Side-chain replacements in a minibinder against Vibrio RstB1

The target, RstB1 from Vibrio, possibly a single domain of it: MSVITPEELKKAAGLPEHANFHGWLIHSPENDDFLLKYKEKGIVISKTWCGLPDQAIRFNRFVRALKVIELLELHNQAIIVAAFDLGRQIIVLAPNDFRERMSLPSSNPFRAHAILN

The starting binder, 65 residues long: SNLSKAAQMFLKTLRKLFDYKRENLHPKPGDRFDIVVRIPEEKFTEEELEEIRKEVKKGIDEVLQ

Modelled complex:
Amino acid sequence: MSVITPEELKKAAGLPEHANFHGWLIHSPENDDFLLKYKEKGIVISKTWCGLPDQAIRFNRFVRALKVIELLELHNQAIIVAAFDLGRQIIVLAPNDFRERMSLPSSNPFRAHAILN
Amino acid sequence: SNLSKAAQMFLKTLRKLFDYKRENLHPKPGDRFDIVVRIPEEKFTEEELEEIRKEVKKGIDEVLQ
């Protein structure tokens, strides 16, 4: 599976030019929150999740986020989303939903989050 | 006597990790916390696993109060 770049995703989503790539985030769709921190110590894994994407861990590369999903065994609980900073809000986009949008408009499966400055 | 030496050592290690977590992890309001314990189930009898799971539940409850 090829990994869409943030710039390709930004264009496919129709985001304005001033939208800046904030980073890759680990998102729990069921709980609608984002991985804030984690610690793996021997046999014990602890995770903290927050509702605000600007407070979550940012990964500059998709593969780094994927390695954390593997480490924490999150394959069935979380997805990797791209976050873009538009100034007063952060928009998060799931890359898999945008494979079809590069040829067809997507439905609205994503949330825009308002970010307090 | 019901537990192998391996199970006793595993439980001792588990207790130490939970004691450390309880002293150093303080949940904040509004955040969601998950704690997962990896148990190598193939190394233990069902009786031993039952005891380990009980200790895991107790330890998680104590950390999250």
């Amino acid at each position: 599976m090829s990994v869409i770049t943030p710039e390709e995703l930004k264009k496919a989503a129709g985001l304005p030019e001033h939208a800046n790539f904030h980073g890759w985030l680990i998102h729990s769709p069921e709980n609608d929150d984002f991985l804030l921190k984690y610690k793996e110590k021997g046999i014990v894994i602890s995770k903290t999740w927050c509702g605000l994407p600007d407070q979550a861990i940012r990964f500059n590369r998709f593969v780094r986020a994927l390695k954390v999903i593997e480490l924490l065994e999150l394959h069935n609980q979380a997805i990797i989303v791209a976050a873009f900073d538009l100034g007063r809000q952060i928009i998060v986009l799931a890359p898999n939903d945008f494979r079809e949008r590069m040829s067809l408009p997507s439905s609205n499966p994503f949330r825009a989050h308002a970010i307090l400055n | 006597s019901n537990l192998s030496k391996a199970a006793q050592m595993f439980l001792k290690t588990l207790r130490k990790l939970f004691d450390y977590k309880r002293e150093n992890l303080h949940p904040k309001p509004g955040d969601r916390f998950d704690i997962v314990v990896r148990i190598p189930e193939e190394k233990f009898t069902e009786e031993e696993l039952e005891e380990i799971r009980k200790e895991v539940k107790k330890g998680i409850d104590e950390v999250l109060q």

The site centres on a target strand and the loop leading into it. A binder strand runs alongside, and the starting design makes backbone hydrogen bonds to target Ile43, Ile45, Lys47 and Trp49, while its first helix lies against target Lys41, Ile43 and Ser46. All structures and binding outcomes here are computed, not measured. Each round makes one replacement in the parent sequence, meaning the best design so far.

Q: Round 1 changes binder Arg22 to Lys, at a helix position with no lasting target contact. Is any binding penalty predicted?

A: None, and no bonus either, so the parent sequence stays. Lys22 also leaves the target alone, which probably explains the tie. Elsewhere, binder Asp34 gains a salt bridge to target Lys47.

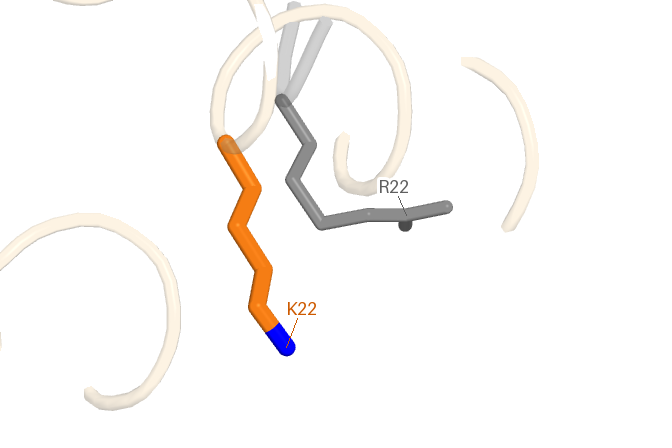
Binder Arg22 to Lys, with the old side chain gray and the new one orange; target residues, blue in close-ups, are too distant to appear here. Throughout, dashed lines are the polar contacts of just the one model drawn; the description keeps to bonds found in a majority of the models.

Q: Round 2 changes binder Arg38 to Lys. This loop arginine forms salt bridges with target Glu40 and Glu73, rests against Ile45 and hydrogen-bonds to the backbones of Ile43 and Leu71. Does predicted binding go down?

A: No, it stays level, and Arg38 is retained. Lys38 loses target Glu73 and Leu71 but holds Glu40, Ile43 and Ile45, while binder Asp34 again pairs with target Lys47. A positive charge reaching target Glu40 may be enough.

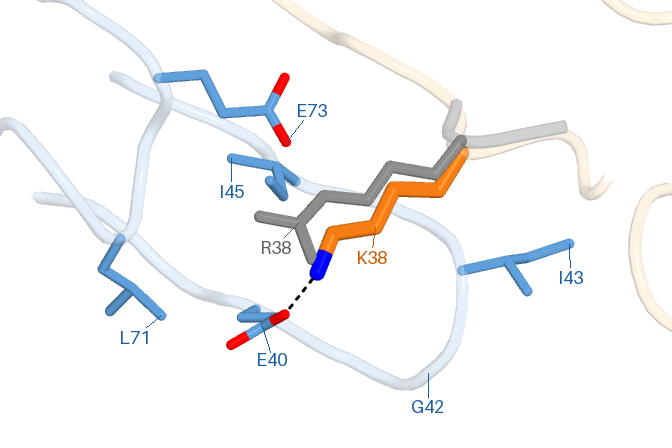
Binder Arg38 to Lys, with target Glu40, Ile43, Ile45, Leu71 and Glu73.

Q: Round 3 changes binder Arg32 to Lys. This strand arginine lies against target Asn31 and Trp49, forms a salt bridge with Asp33 and shares a backbone hydrogen bond with Trp49. How is the computed favourability of binding affected?

A: It goes down sharply, and the replacement is dropped. The variant cannot be placed reliably on the target. Charge alone seems insufficient, perhaps because arginine's flat guanidinium group can both pair with an acid and lie against a ring.

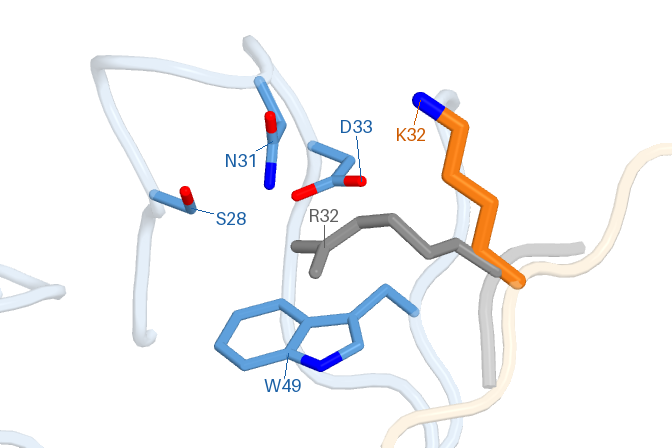
Binder Arg32 to Lys, with target Ser28, Asn31, Asp33 and Trp49.

Q: Round 4 changes binder Val36 to Leu, where the strand makes a backbone hydrogen bond to target Ile45. Summarise the predicted consequence.

A: Essentially unaltered binding, so Val36 stays. Leu36 keeps the bond and adds packing against target Ile45 and Glu73, and binder Asp34 bridges to target Lys47. The position probably contributes mainly through its backbone.

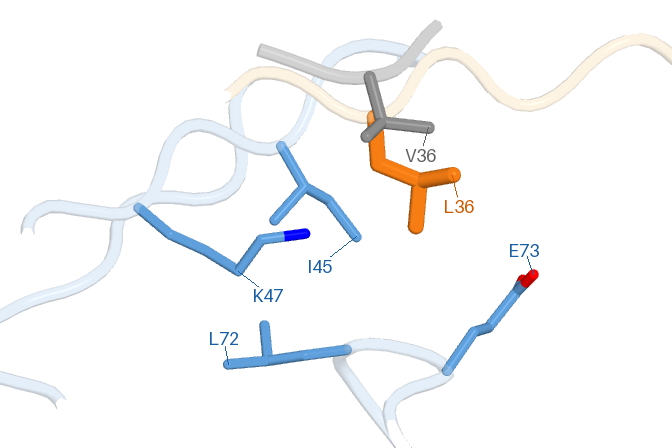
Binder Val36 to Leu, with target Ile45, Lys47, Leu72 and Glu73.

Q: Round 5 changes binder Lys21 to Phe. The lysine reaches from the helix to hydrogen-bond with target Ser46. Is this expected to help or hurt?

A: It helps greatly in the prediction, and Phe21 enters the parent sequence. The ring nestles against target Lys39, Lys41, Val44 and Ser46, and binder Tyr20 now meets target Lys39. The valine and the lysines' hydrocarbon stems likely form a nonpolar patch that rewards an aromatic cover more than a hydrogen bond.

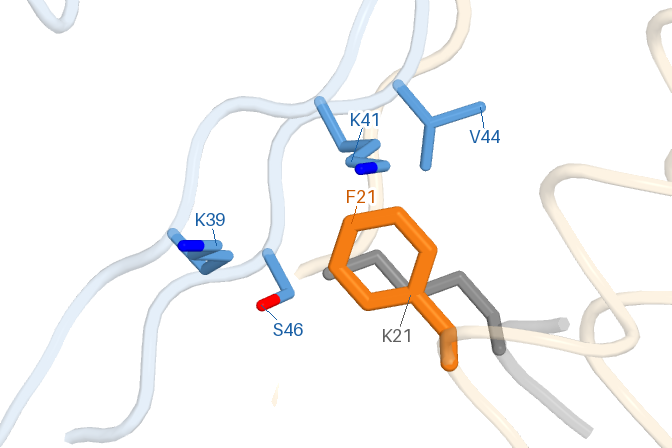
Binder Lys21 to Phe, with target Lys39, Lys41, Val44 and Ser46.

Q: Round 6 changes binder Arg32 to Met, at the strand position touching target Asn31, Asp33 and Trp49. Assess whether this damages modelled binding.

A: It does; modelled binding suffers badly, and Arg32 stays. No dependable arrangement of the complex emerges. Methionine is long but has neither charge nor a flat end group, so it presumably cannot stand in for arginine.

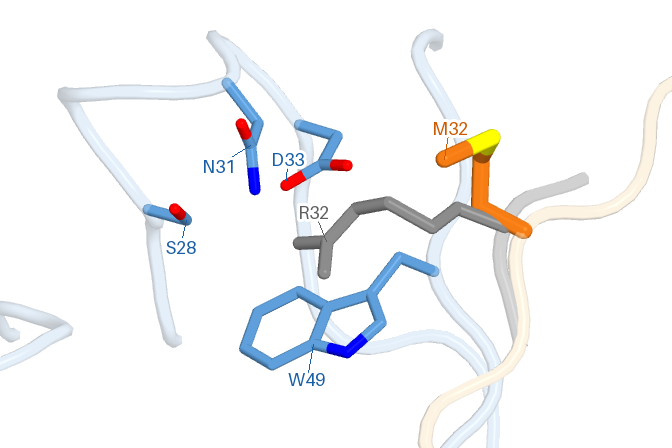
Binder Arg32 to Met, with target Ser28, Asn31, Asp33 and Trp49.

Q: Round 7 changes binder Leu17 to Phe. This helix leucine sits against target Lys41, Ile43 and Val44. Is there any predicted penalty?

A: Yes, a penalty, so Leu17 remains. Phe17 touches the same target residues plus Gly42, so the contacts do not explain the loss. The larger, stiffer ring may fit less comfortably.

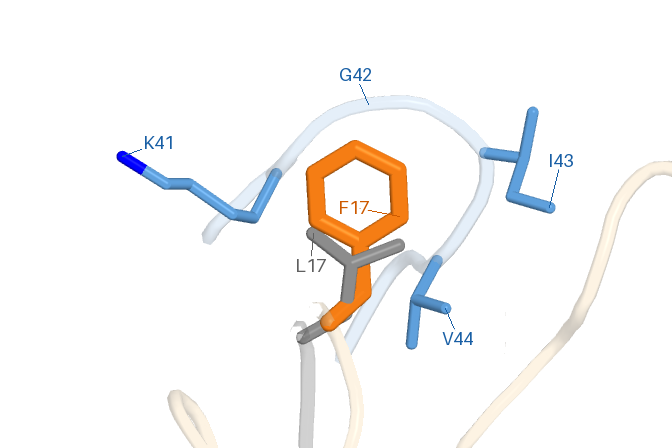
Binder Leu17 to Phe, with target Lys41, Gly42, Ile43 and Val44.

Q: Round 8 changes binder Asp34 to Glu. This strand aspartate leans on target Lys47, pairs with its backbone and hydrogen-bonds to Trp49. Does computed binding go down?

A: No, it goes up instead, and Glu34 is carried forward. It keeps those contacts, adding a salt bridge to target Lys47 and packing against Trp49. Aspartate makes that bridge in some earlier variants without benefit, so the extra methylene may help by giving the acid better geometry.

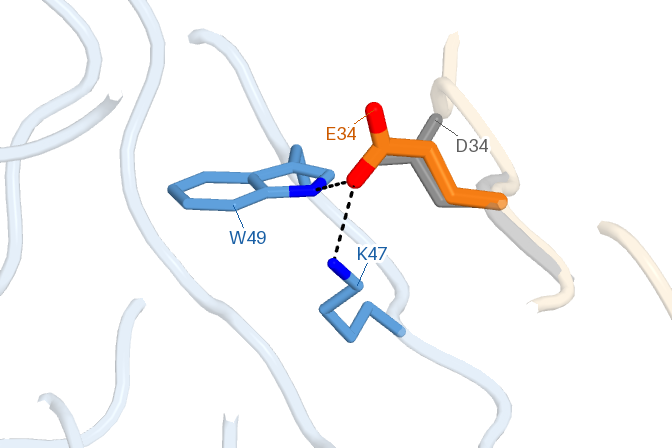
Binder Asp34 to Glu, with target Lys47 and Trp49.

Q: Round 9 changes binder Ile35 to Leu. This strand isoleucine only grazes target Val44, Ile45 and Ser46. What happens to the predicted favourability of binding?

A: It is about the same, and Ile35 stays. Leu35 sits more closely against target Val44 and Ser46, but binder Tyr20 and Val37 lose target Lys39 and Ile43, respectively. The gains and losses may cancel.

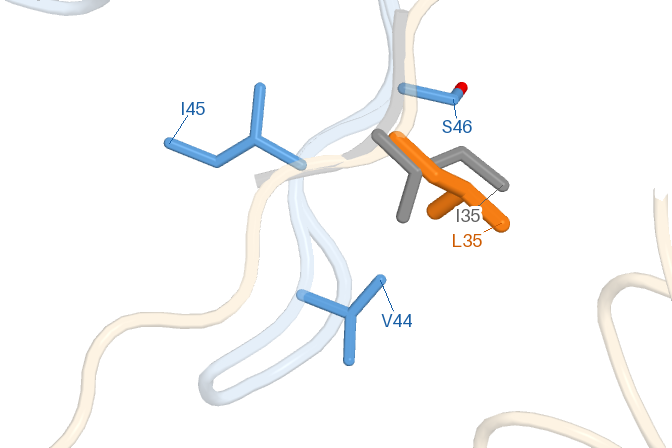
Binder Ile35 to Leu, with target Val44, Ile45 and Ser46.

Q: Round 10 changes binder Arg38 to Ile, at the loop position engaging target Glu40, Ile43, Ile45, Leu71 and Glu73. Summarise the modelled consequence.

A: Reduced binding, so the parent sequence stands. Ile38 keeps only the backbone bond to target Ile43, and binder Val37 loses its contact with that residue. A short, branched hydrocarbon cannot pair with the glutamates, which likely accounts for the decline.

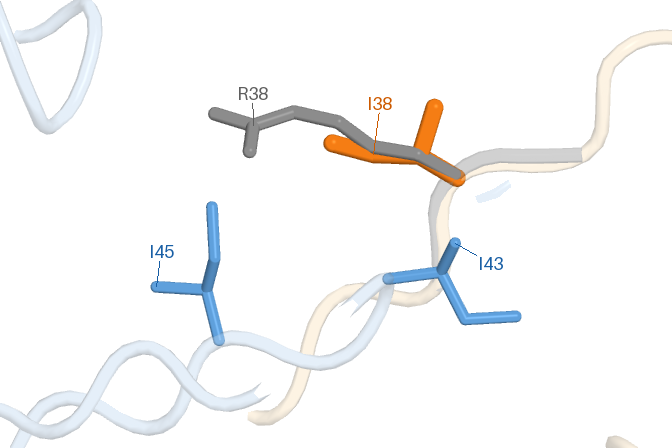
Binder Arg38 to Ile, with target Ile43 and Ile45 and the old binder overlaid on the new pose.

Q: Round 11 changes binder Arg32 to Glu, where the arginine meets target Asn31, Asp33 and Trp49. Does this help or hurt predicted binding?

A: It hurts severely and is discarded. The backbone bond to target Trp49 survives, but the side-chain packing and salt bridge vanish, and binder Glu34 stops resting on that tryptophan. Glu32 also puts a negative charge beside target Asp33, so repulsion probably compounds the loss.

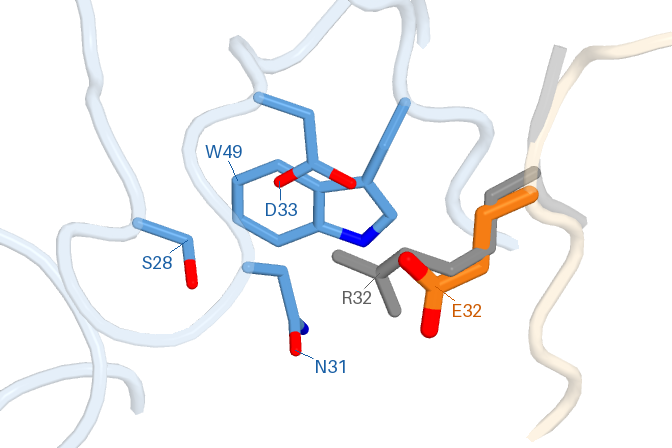
Binder Arg32 to Glu, with target Ser28, Asn31, Asp33 and Trp49.

Q: Round 12 changes binder Glu34 to Met. The glutamate has a salt bridge to target Lys47 and a hydrogen bond to Trp49, and lies against both. Assess whether this damages predicted binding.

A: It does, and heavily, so Glu34 stays. Met34 retains just the backbone bond to target Lys47 and packing against Trp49, while binder Arg38 loses its bond to target Leu71. As methionine is similar in length, the carboxylate appears to be what matters.

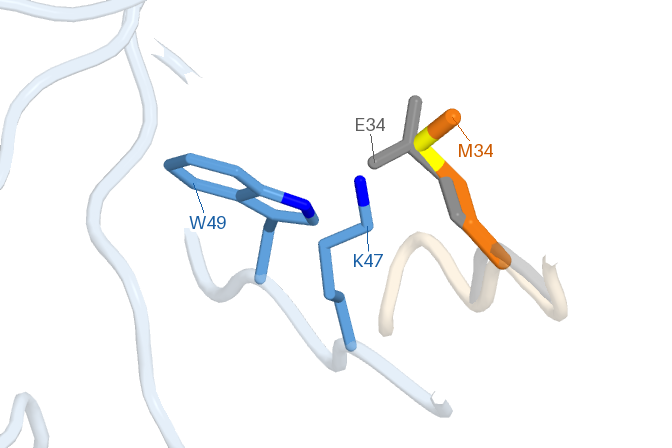
Binder Glu34 to Met, with target Lys47 and Trp49.

Q: Round 13 changes binder Phe10 to Ala. This helix ring rests on target Ile43. Is any binding penalty computed?

A: Yes, a penalty, and Phe10 is kept. Ala10 makes no persistent target contact. Binder Leu14 now touches target Ile43, but apparently cannot make up for the ring's nonpolar cover.

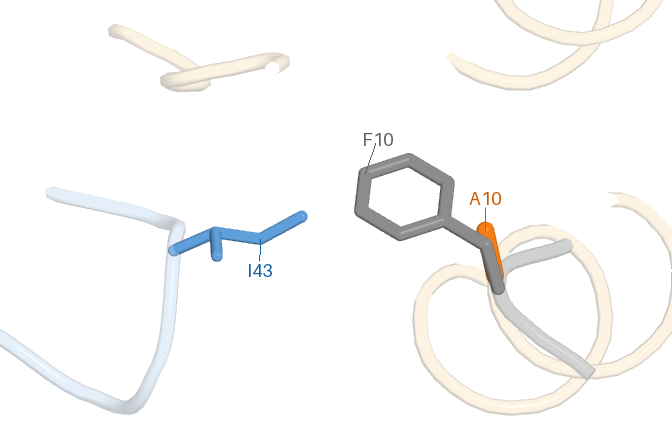
Binder Phe10 to Ala, with target Ile43.

Q: Round 14 changes binder Phe18 to Leu, at a helix position without consistent target contact. Does predicted binding fall?

A: No, it stays level, and Phe18 remains. Leu18 reaches target Val44, while binder Leu14 gains and binder Val37 loses contact with target Ile43. This reshuffling of nonpolar contacts seems to bring little net change.

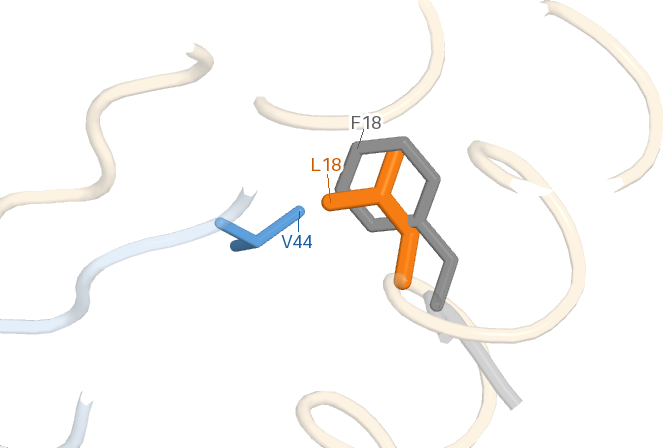
Binder Phe18 to Leu, with target Val44.

Q: Round 15 changes binder Arg38 to Trp, replacing the loop residue that bridges target Glu40 and Glu73. How does the modelled favourability of binding respond?

A: It goes down, so Arg38 stays. Trp38 contacts only target Ile43, through packing and the backbone bond. The binder shifts position, and its Glu34 loses packing against target Trp49. With lysine tolerated but isoleucine and tryptophan disfavoured, missing positive charge is the likely cause.

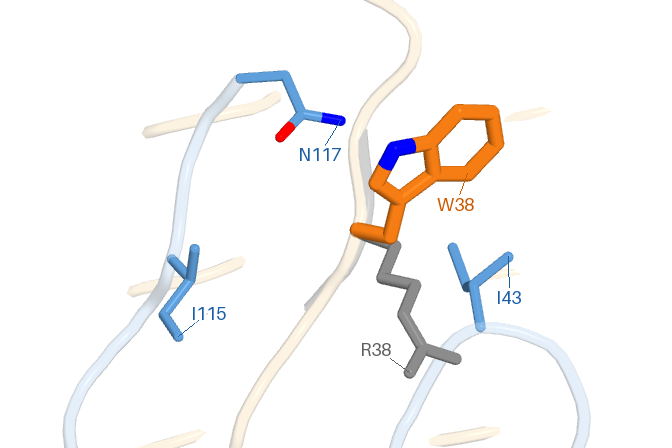
Binder Arg38 to Trp, with target Ile43, Ile115 and Asn117 and the old binder overlaid on the new pose.

Q: Round 16 changes binder Phe33 to Pro. This strand phenylalanine lies against target Thr48. Summarise the predicted consequence.

A: Enhanced binding, and Pro33 joins the parent sequence. It only brushes target Lys47 and Thr48. Binder Ile35 gains packing against target Ser46, while binder Tyr20, Glu34 and Val37 lose theirs against target Lys39, Trp49 and Ile43, respectively. These contacts do not explain the gain. Proline may steady the backbone between binder Arg32 and Glu34, both of which pair with the target strand.

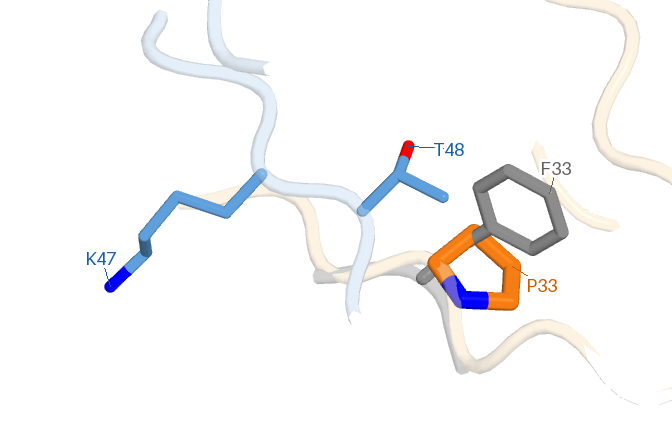
Binder Phe33 to Pro, with target Lys47 and Thr48.

Q: Round 17 changes binder Arg32 to Ala, at the position contacting target Asn31, Asp33 and Trp49. Does this help or hurt computed binding?

A: It hurts, and Arg32 is retained. Only the backbone bond to target Trp49 remains, again suggesting that arginine's salt bridge and packing matter. The drop is milder than with lysine, methionine or glutamate, though the parent sequence differs too.

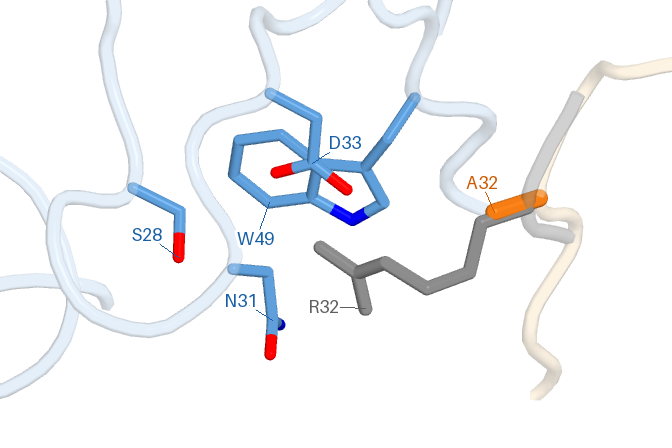
Binder Arg32 to Ala, with target Ser28, Asn31, Asp33 and Trp49.

Q: Round 18 changes binder Asp31 to Trp. This strand aspartate touches target Thr48. Assess whether this damages predicted binding.

A: It doesn't; predicted binding is stable, and Asp31 stays. Trp31 lies against target Leu36 and Thr48 and hydrogen-bonds to Gln55. The added contacts bring no evident benefit, perhaps because they are at the edge of the site.

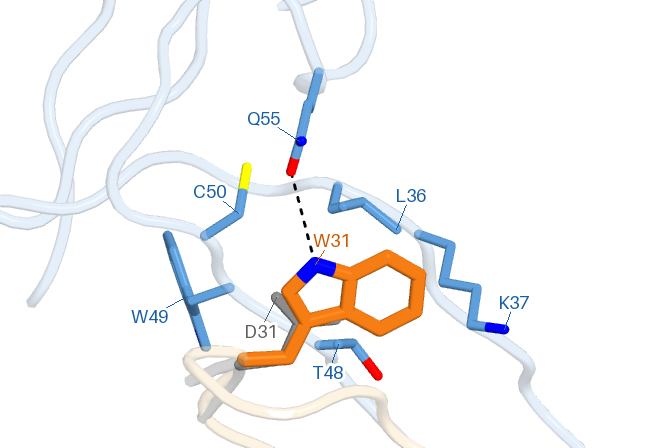
Binder Asp31 to Trp, with target Leu36, Thr48, Trp49 and Gln55.

The best design overall carries Lys21 to Phe, Asp34 to Glu and Phe33 to Pro. Its interface is modelled with confidence, and it is predicted to bind far better than the start. Its sequence is: SNLSKAAQMFLKTLRKLFDYFRENLHPKPGDRPEIVVRIPEEKFTEEELEEIRKEVKKGIDEVLQ

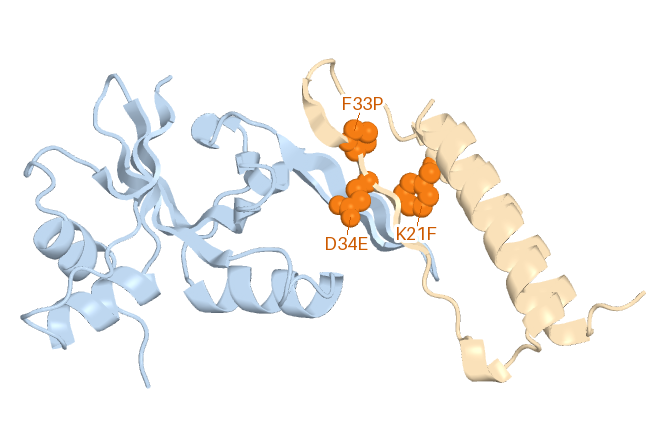
The final complex, with the target pale blue, the binder pale orange and side chains that differ from the start as orange spheres.

The predictions favour a binder whose backbone at positions 32, 34, 36 and 38 pairs with target Trp49, Lys47, Ile45 and Ile43, with complementary charges along the way. Binder position 32 calls for arginine against target Asp33 and Trp49, and even lysine is a poor substitute. Position 34 calls for an acid, preferably glutamate, facing target Lys47 and Trp49. Position 38 accepts arginine or lysine near target Glu40. Within this strand, proline is preferred to phenylalanine at 33.

On the binder helix, the predictions favour nonpolar cover: Phe21 over target Lys39, Lys41, Val44 and Ser46, binder Phe10 on target Ile43, and leucine at 17. They argue against removing the charges at 32, 34 or 38, placing an acid beside target Asp33, shrinking position 10 to alanine or enlarging 17 to phenylalanine. The replacements tried at binder positions 18, 22, 31, 35 and 36 make little difference, so extra contact alone is no assurance of better predicted binding.